# Fitting a nanobody to a RelE/ParE family toxin

A tyrosine sits on a helix of this target, with two small alanines close by, an arginine one turn back and a glutamine one turn ahead. The protein is a RelE/ParE family toxin from a type II toxin-antitoxin system in Hyphomicrobiales, and the binder is a 120-residue nanobody. However believable, all structures and binding effects here are computed, not measured.

Target sequence: MKLRFTPRAVESIAAIADYIRLHNPAAAQRVRAAIYASLQDIVLFPNVGRPQRTKGVRKFVTPRYSYLIYYTVDDAANEIVILSVRHPAQEREHDDA

Starting nanobody: QVQLVESGGGLVQAGGSLRLSCAASGSTSSITTMGWYRQAPGKQRELVAAINKDGTTLYGDFVKGRFTISRGNAKNTVYLQMNSLSVEDTAVYYCNALSITPSFRGAVYWGQGTQVTVSS

Predicted complex (target, then binder):
Amino acid sequence: MKLRFTPRAVESIAAIADYIRLHNPAAAQRVRAAIYASLQDIVLFPNVGRPQRTKGVRKFVTPRYSYLIYYTVDDAANEIVILSVRHPAQEREHDDA
Amino acid sequence: QVQLVESGGGLVQAGGSLRLSCAASGSTSSITTMGWYRQAPGKQRELVAAINKDGTTLYGDFVKGRFTISRGNAKNTVYLQMNSLSVEDTAVYYCNALSITPSFRGAVYWGQGTQVTVSS
Repeated sequence: MKLRFTPRAVESIAAIADYIRLHNPAAAQRVRAAIYASLQDIVLFPNVGRPQRTKGVRKFVTPRYSYLIYYTVDDAANEIVILSVRHPAQEREHDDA
Repeated sequence: QVQLVESGGGLVQAGGSLRLSCAASGSTSSITTMGWYRQAPGKQRELVAAINKDGTTLYGDFVKGRFTISRGNAKNTVYLQMNSLSVEDTAVYYCNALSITPSFRGAVYWGQGTQVTVSS
């Protein structure tokens, strides 16, 4: 199964990388590794993410650092489409609100 | 486009050590991460260790310092040194690789797996 990143996903990953380098440069490489490991989990288990209100969108929380990976599964193209990656502080403070 | 071949699995007594190897071939220039996952009977496949192109490593929590991932000189081979093995480490160990091109297209590749069996 293939991976594709939307322009928004590319921008969001770059923003996270810049933020981490400025505030905790020692952690930047570890966070990237955790995100990449989670992409591999999503490809292995495409339905692992929690369904979201937007139809077809799933959210996966990385086991370390709790970054949020939003994605869709495109069965016709045999792809996982990464829509965005967000820092936990960037999510609405409560999904239940 | 990427082939992964594991070796080094087998039977070992508890407290013992094994070294797994994984060689990548084919279109390897876009590999960003290589790593090891494992799957024990009745369990889901889980991360053991990963190593990025820059050498940064990540380990599953259960590893607790017992395992070490490293790269070979050509950077298309990774090793997993497993020490202080216990029965709970019995599983099929899979090498994997994440490839992401500069145009942000990617794929995950898996080896066929190598069996590790730890006897008490």

Residues are numbered sequentially along each chain, with no antibody scheme. Each trial makes one substitution in the working design, the best so far, and is compared with it.

## 1. V108→Y

V108, in the nanobody's CDR3 loop, rests against target Q40 and V43. Is V108→Y bad news for binding?

Yes, predicted binding suffers. The variant has no reliable bound arrangement, perhaps because tyrosine is too bulky for the space valine fills.

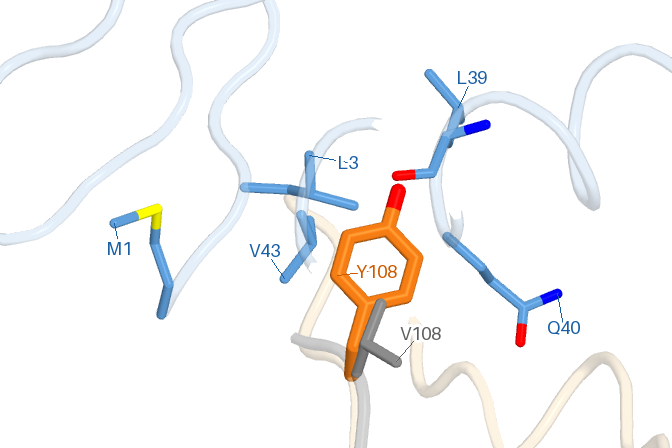
V108→Y overlaid on the earlier pose, with the old side chain gray, the new one orange and target residues, including Q40 and V43, blue. Throughout, dashed lines are the polar contacts of just the one model drawn; the text follows the consensus of the predictions, so the two can differ.

## 2. T33→L

T33 in CDR1 only grazes target Y36 and Q40. Does T33→L improve binding, or is it a liability?

It improves predicted binding and joins the working design. Leucine settles against target Y36 and A37, its longer, nonpolar side chain apparently reaching surface that threonine leaves uncovered.

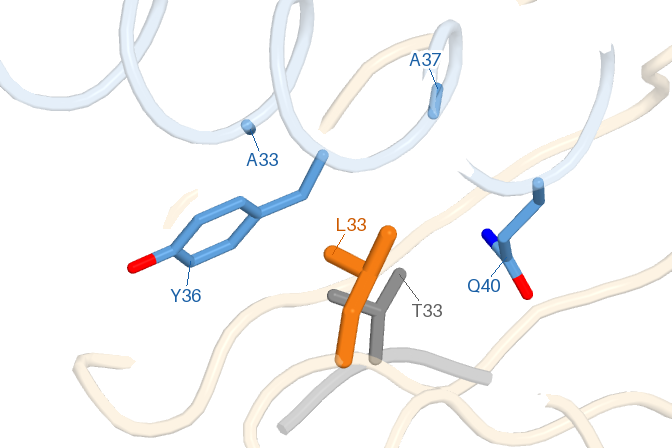
T33→L beside target A33, Y36, A37 and Q40.

## 3. N96→Q

N96 in CDR3 hydrogen-bonds to target Q40. Is N96→Q worth synthesizing for tighter binding?

No, it is predicted to bind far worse, and its placement becomes uncertain. Glutamine keeps the amide but adds a carbon, which may push the group out of hydrogen-bonding position.

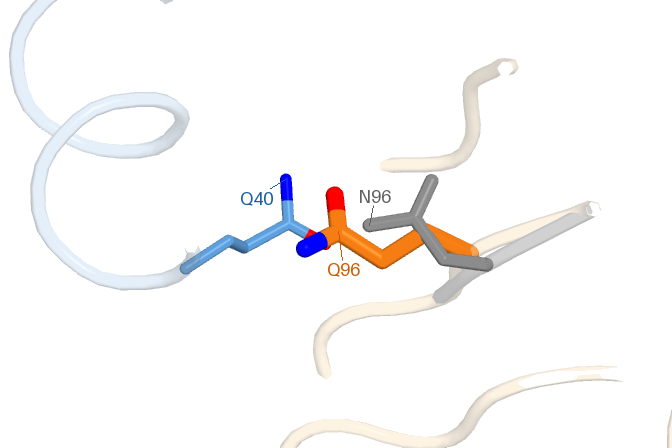
N96→Q overlaid on the earlier pose, with target Q40.

## 4. G106→P

G106 in CDR3 shares a backbone hydrogen bond with L3, on a target strand. Does G106→P strengthen the nanobody's hold?

No, the computed hold is far weaker, with no dependable pose. Proline lacks a backbone NH and restricts the chain's shape, either of which could spoil the pairing.

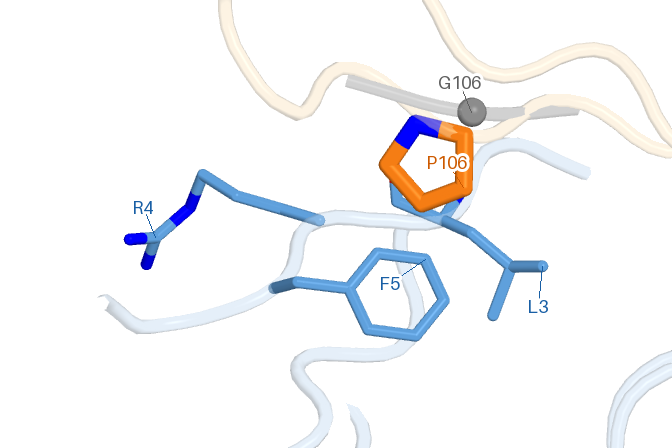
G106→P overlaid on the earlier pose, with target L3, R4 and F5.

## 5. L58→N

L58 in CDR2 lies against target A34. What is the verdict on L58→N?

Unfavorable: predicted binding drops sharply, and no clear complex emerges. A polar amide is probably a poor partner for alanine's methyl group.

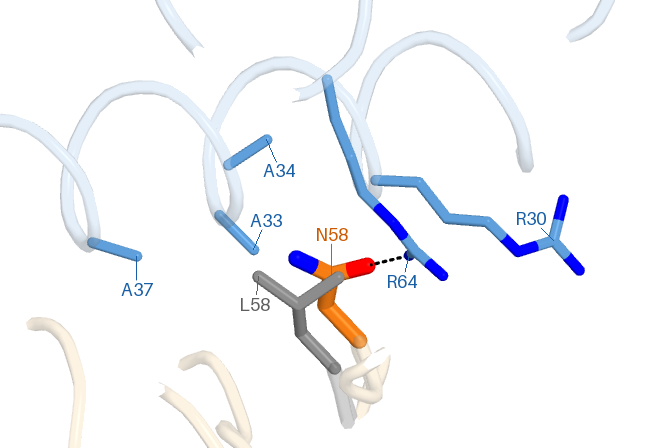
L58→N among target R30, A33, A34, A37 and R64.

## 6. D54→T

D54 in CDR2 forms a salt bridge with target R32 in the starting model, but here it just brushes target Q29. Is D54→T bad news?

Yes, modelled binding suffers badly, and the pose is unresolved. The light contact does not explain this, though losing a negative charge near R32 might.

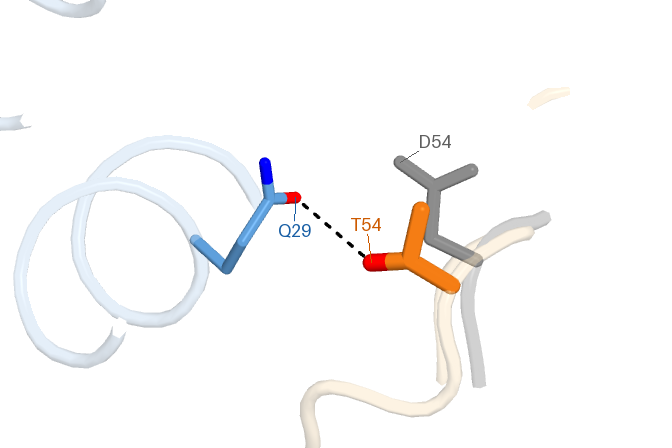
D54→T beside target Q29.

## 7. F104→W

F104 in CDR3 pairs its backbone with target F5 and leans on target V10. Is F104→W an improvement or a liability?

It is a large predicted improvement, and the working design takes it on. Tryptophan keeps the backbone bond and contacts target F5, V10 and I13, so its larger ring system seems to fill this hydrophobic patch better. Elsewhere, nanobody framework residue Y37 gains a hydrogen bond to target Q40.

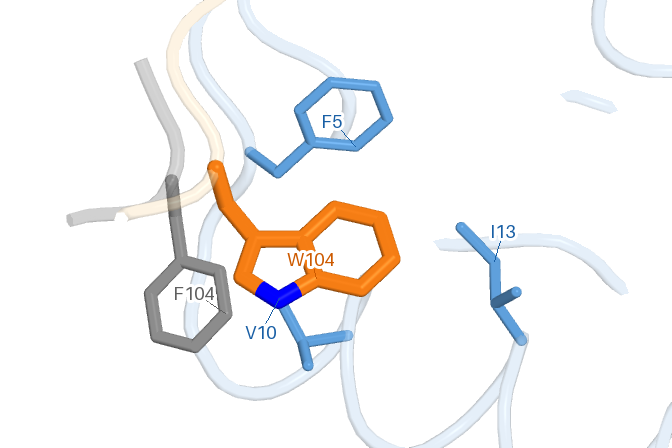
F104→W with target F5, V10 and I13.

## 8. W104→G

The nanobody's W104 now covers target F5, V10 and I13. Is W104→G worth making for a tighter binder?

No, expected binding is far worse, and the model cannot place the variant reliably. Glycine could in principle keep the backbone bond, so lost packing and a floppier loop are the likely costs.

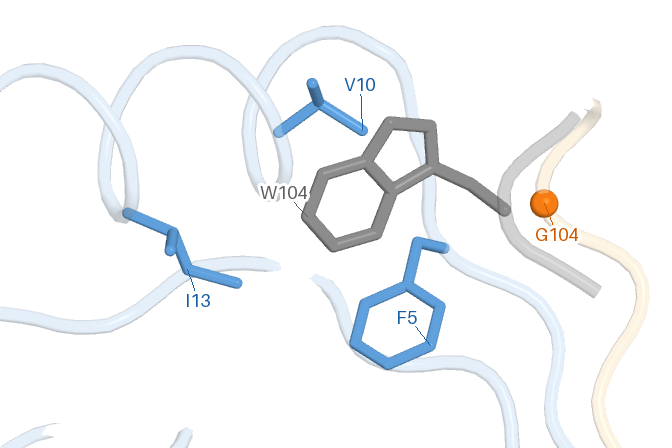
W104→G overlaid on the earlier pose, with target F5, V10 and I13.

## 9. R105→F

R105 in CDR3 lies against target R4, despite their like charges, and forms a salt bridge with target E79. Does R105→F strengthen the grip?

No, the predicted grip is much weaker. Phenylalanine merely skims target L3, and nanobody Y37 loses its bond to target Q40. Arginine's packing and salt bridge apparently outweigh any repulsion.

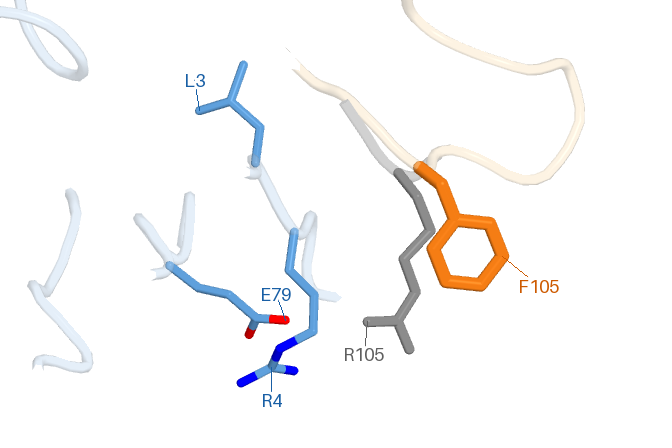
R105→F with target L3, R4 and E79.

## 10. D54→Y

In the current working design, the nanobody's D54 sits against target Q29. What verdict does D54→Y earn?

An unfavorable one: computed binding falls steeply, leaving no trustworthy pose. Tyrosine both adds bulk and removes the charge, and either could be responsible.

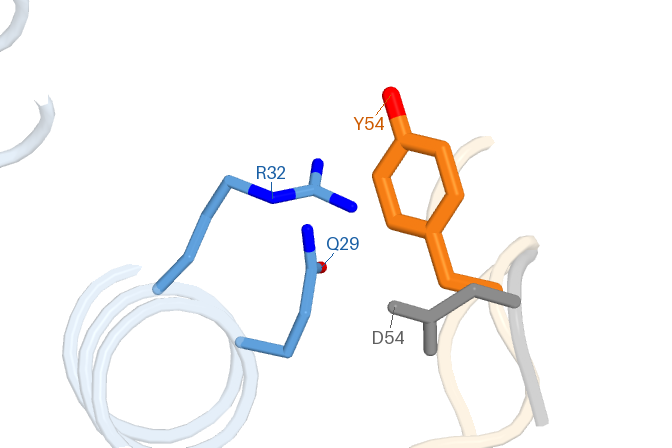
D54→Y overlaid on the earlier pose, with target Q29 and R32.

## 11. L98→A

L98 in CDR3 nestles against target Y36 and Q40. Does L98→A spell trouble for binding?

Yes, the predicted loss is large, and the docking is uncertain. Alanine is probably too short to reach the helix, leaving a gap in the interface.

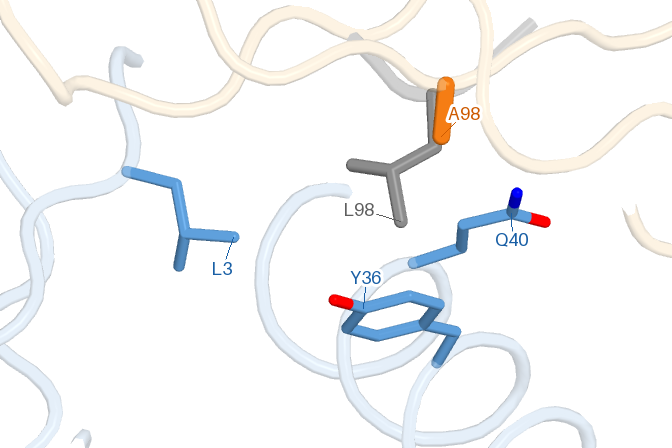
L98→A with target L3, Y36 and Q40.

## 12. D54→N

Asparagine is nearly the same shape as the nanobody's D54, which touches target Q29. Does D54→N help, or is it a liability?

It is a serious liability in the prediction, with no settled complex. Threonine, tyrosine and asparagine differ in size but all lack the negative charge, which points to charge as the requirement.

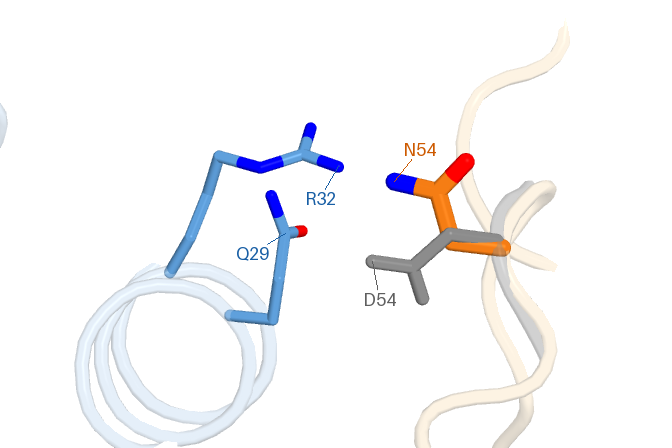
D54→N overlaid on the earlier pose, with target Q29 and R32.

## 13. G106→P

The nanobody's G106 still pairs with the backbone of target L3, now with W104 nearby in its loop. Does G106→P strengthen binding in this setting?

No, predicted binding is again far weaker and the pose unclear. The tryptophan's extra packing seems unable to offset a disturbed backbone.

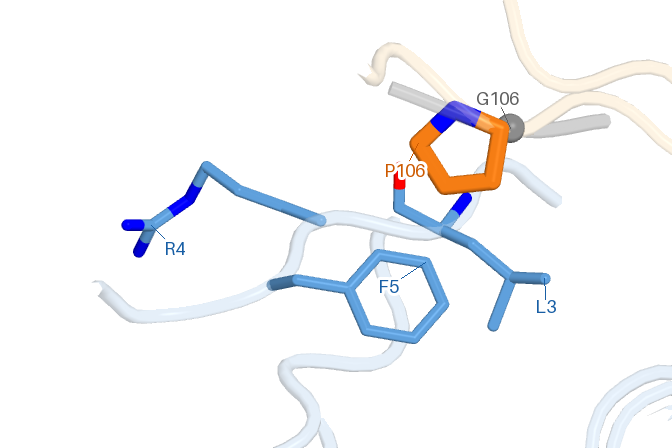
G106→P overlaid on the earlier pose, beside target L3, R4 and F5.

## 14. L98→Y

L98→Y puts an aromatic ring where the nanobody's leucine meets target Y36 and Q40. Is this variant worth synthesizing?

No, it is expected to bind much worse, and no convincing complex appears. Tyrosine may crowd the helix. Together with the alanine result, this suggests a space that is roughly leucine-sized.

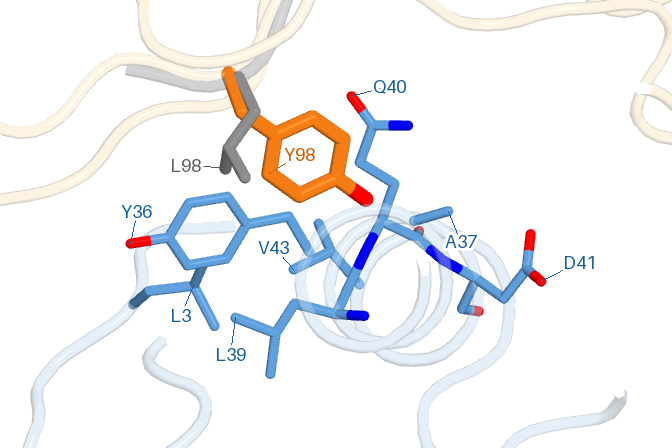
L98→Y overlaid on the earlier pose, with target residues including Y36, A37 and Q40.

## 15. N96→A

The nanobody's N96 still offers its hydrogen bond to target Q40. What is the verdict on N96→A?

Unfavorable: modelled binding plunges, with no well-defined pose. Alanine has no amide and glutamine holds one farther out, so both the group and its reach appear to matter.

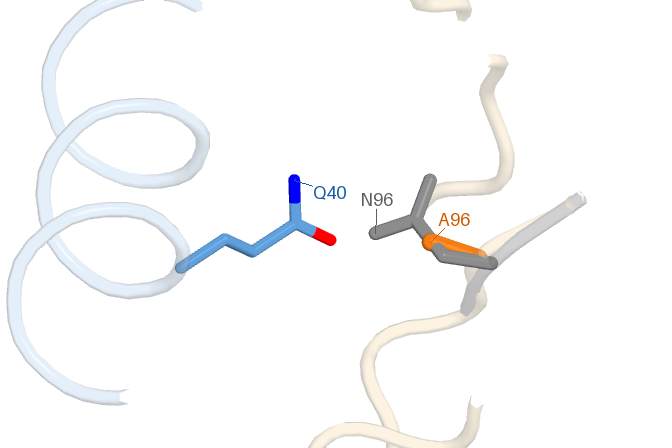
N96→A overlaid on the earlier pose, with target Q40.

## 16. Y59→Q

Y59 in CDR2 makes only glancing contact with target R64. Is Y59→Q bad news for binding?

No, it is neutral news: predicted binding is about the same, and the working design keeps tyrosine. Glutamine finds no lasting target contact, suggesting that this side chain contributes little.

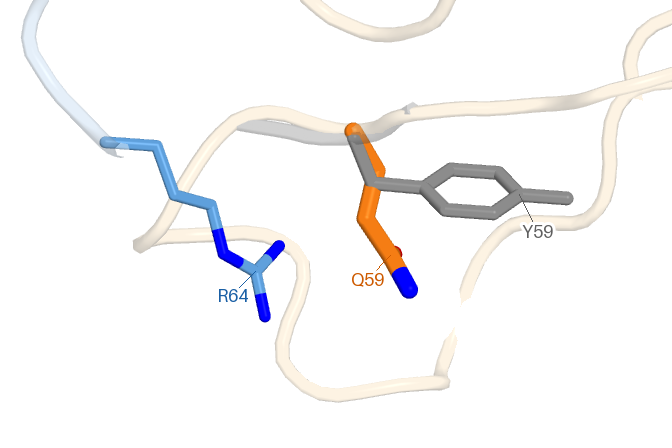
Y59→Q beside target R64.

## 17. N52→D

N52 in CDR2 lightly touches target Q29, R32 and A33. Does N52→D improve binding or hinder it?

It improves predicted binding and is carried forward. Aspartate forms a salt bridge with target R32, so the gain probably comes from adding a complementary charge with almost no change in shape.

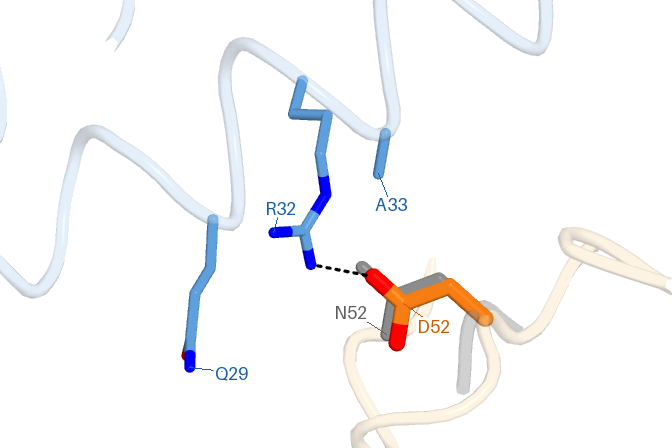
N52→D with target Q29, R32 and A33.

## 18. L58→G

The nanobody's L58 now has only faint contact with target A33, A34, A37 and R64. Is L58→G worth making for tighter binding?

No, it is predicted to bind far worse. Glycine makes no consistent target contact, and nanobody Y37 loses its bond to target Q40. Leucine's faint contacts hardly explain so large a loss, but since asparagine also fares badly, its nonpolar bulk may support the surrounding interface.

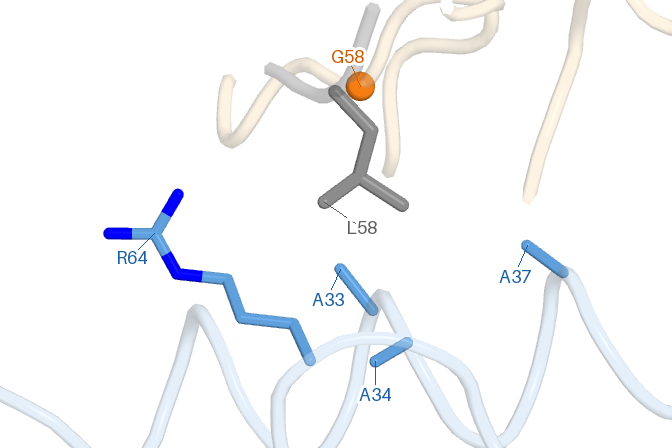
L58→G among target A33, A34, A37 and R64.

## The resulting design

The best design of the series is T33→L + N52→D + F104→W, predicted to bind far better than the start, with a confidently modelled interface.

Final sequence: QVQLVESGGGLVQAGGSLRLSCAASGSTSSITLMGWYRQAPGKQRELVAAIDKDGTTLYGDFVKGRFTISRGNAKNTVYLQMNSLSVEDTAVYYCNALSITPSWRGAVYWGQGTQVTVSS

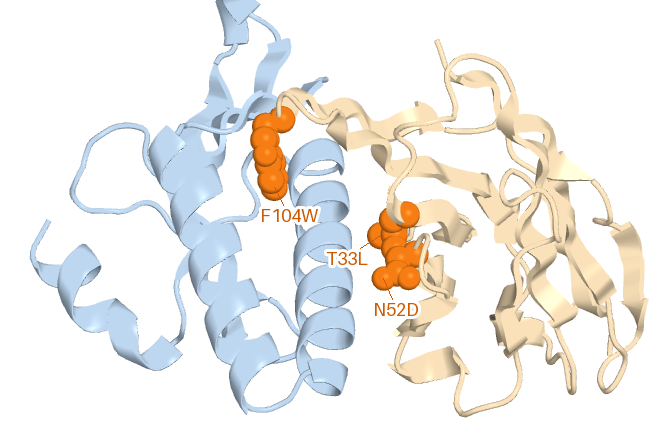
The whole final complex, with the target pale blue, the nanobody pale orange and the side chains that differ from the start as orange spheres.

## What this target wants

Along the target helix, the predictions favor medium-sized nonpolar side chains: leucines at nanobody positions 33 and 98 against target Y36, another at 58, and valine at 108. Target Q40 takes hydrogen bonds from nanobody Y37 and N96, while nanobody R45 and W110 rest on target L44.

At the hydrophobic patch of target F5, V10 and I13, they favor a large aromatic, the nanobody's W104. In the same loop, they favor keeping R105, along with G106 for its backbone pairing with target L3. Near target R32, they favor negative charge, with nanobody D52 and D54 both forming salt bridges in the final model.

On the nanobody, the predictions argue against tyrosine at 98 or 108, trimming the side chain at 58, 98 or 104, and lengthening or shortening N96. They also disfavor asparagine at 58, a neutral residue at 54, phenylalanine at 105 and proline at 106.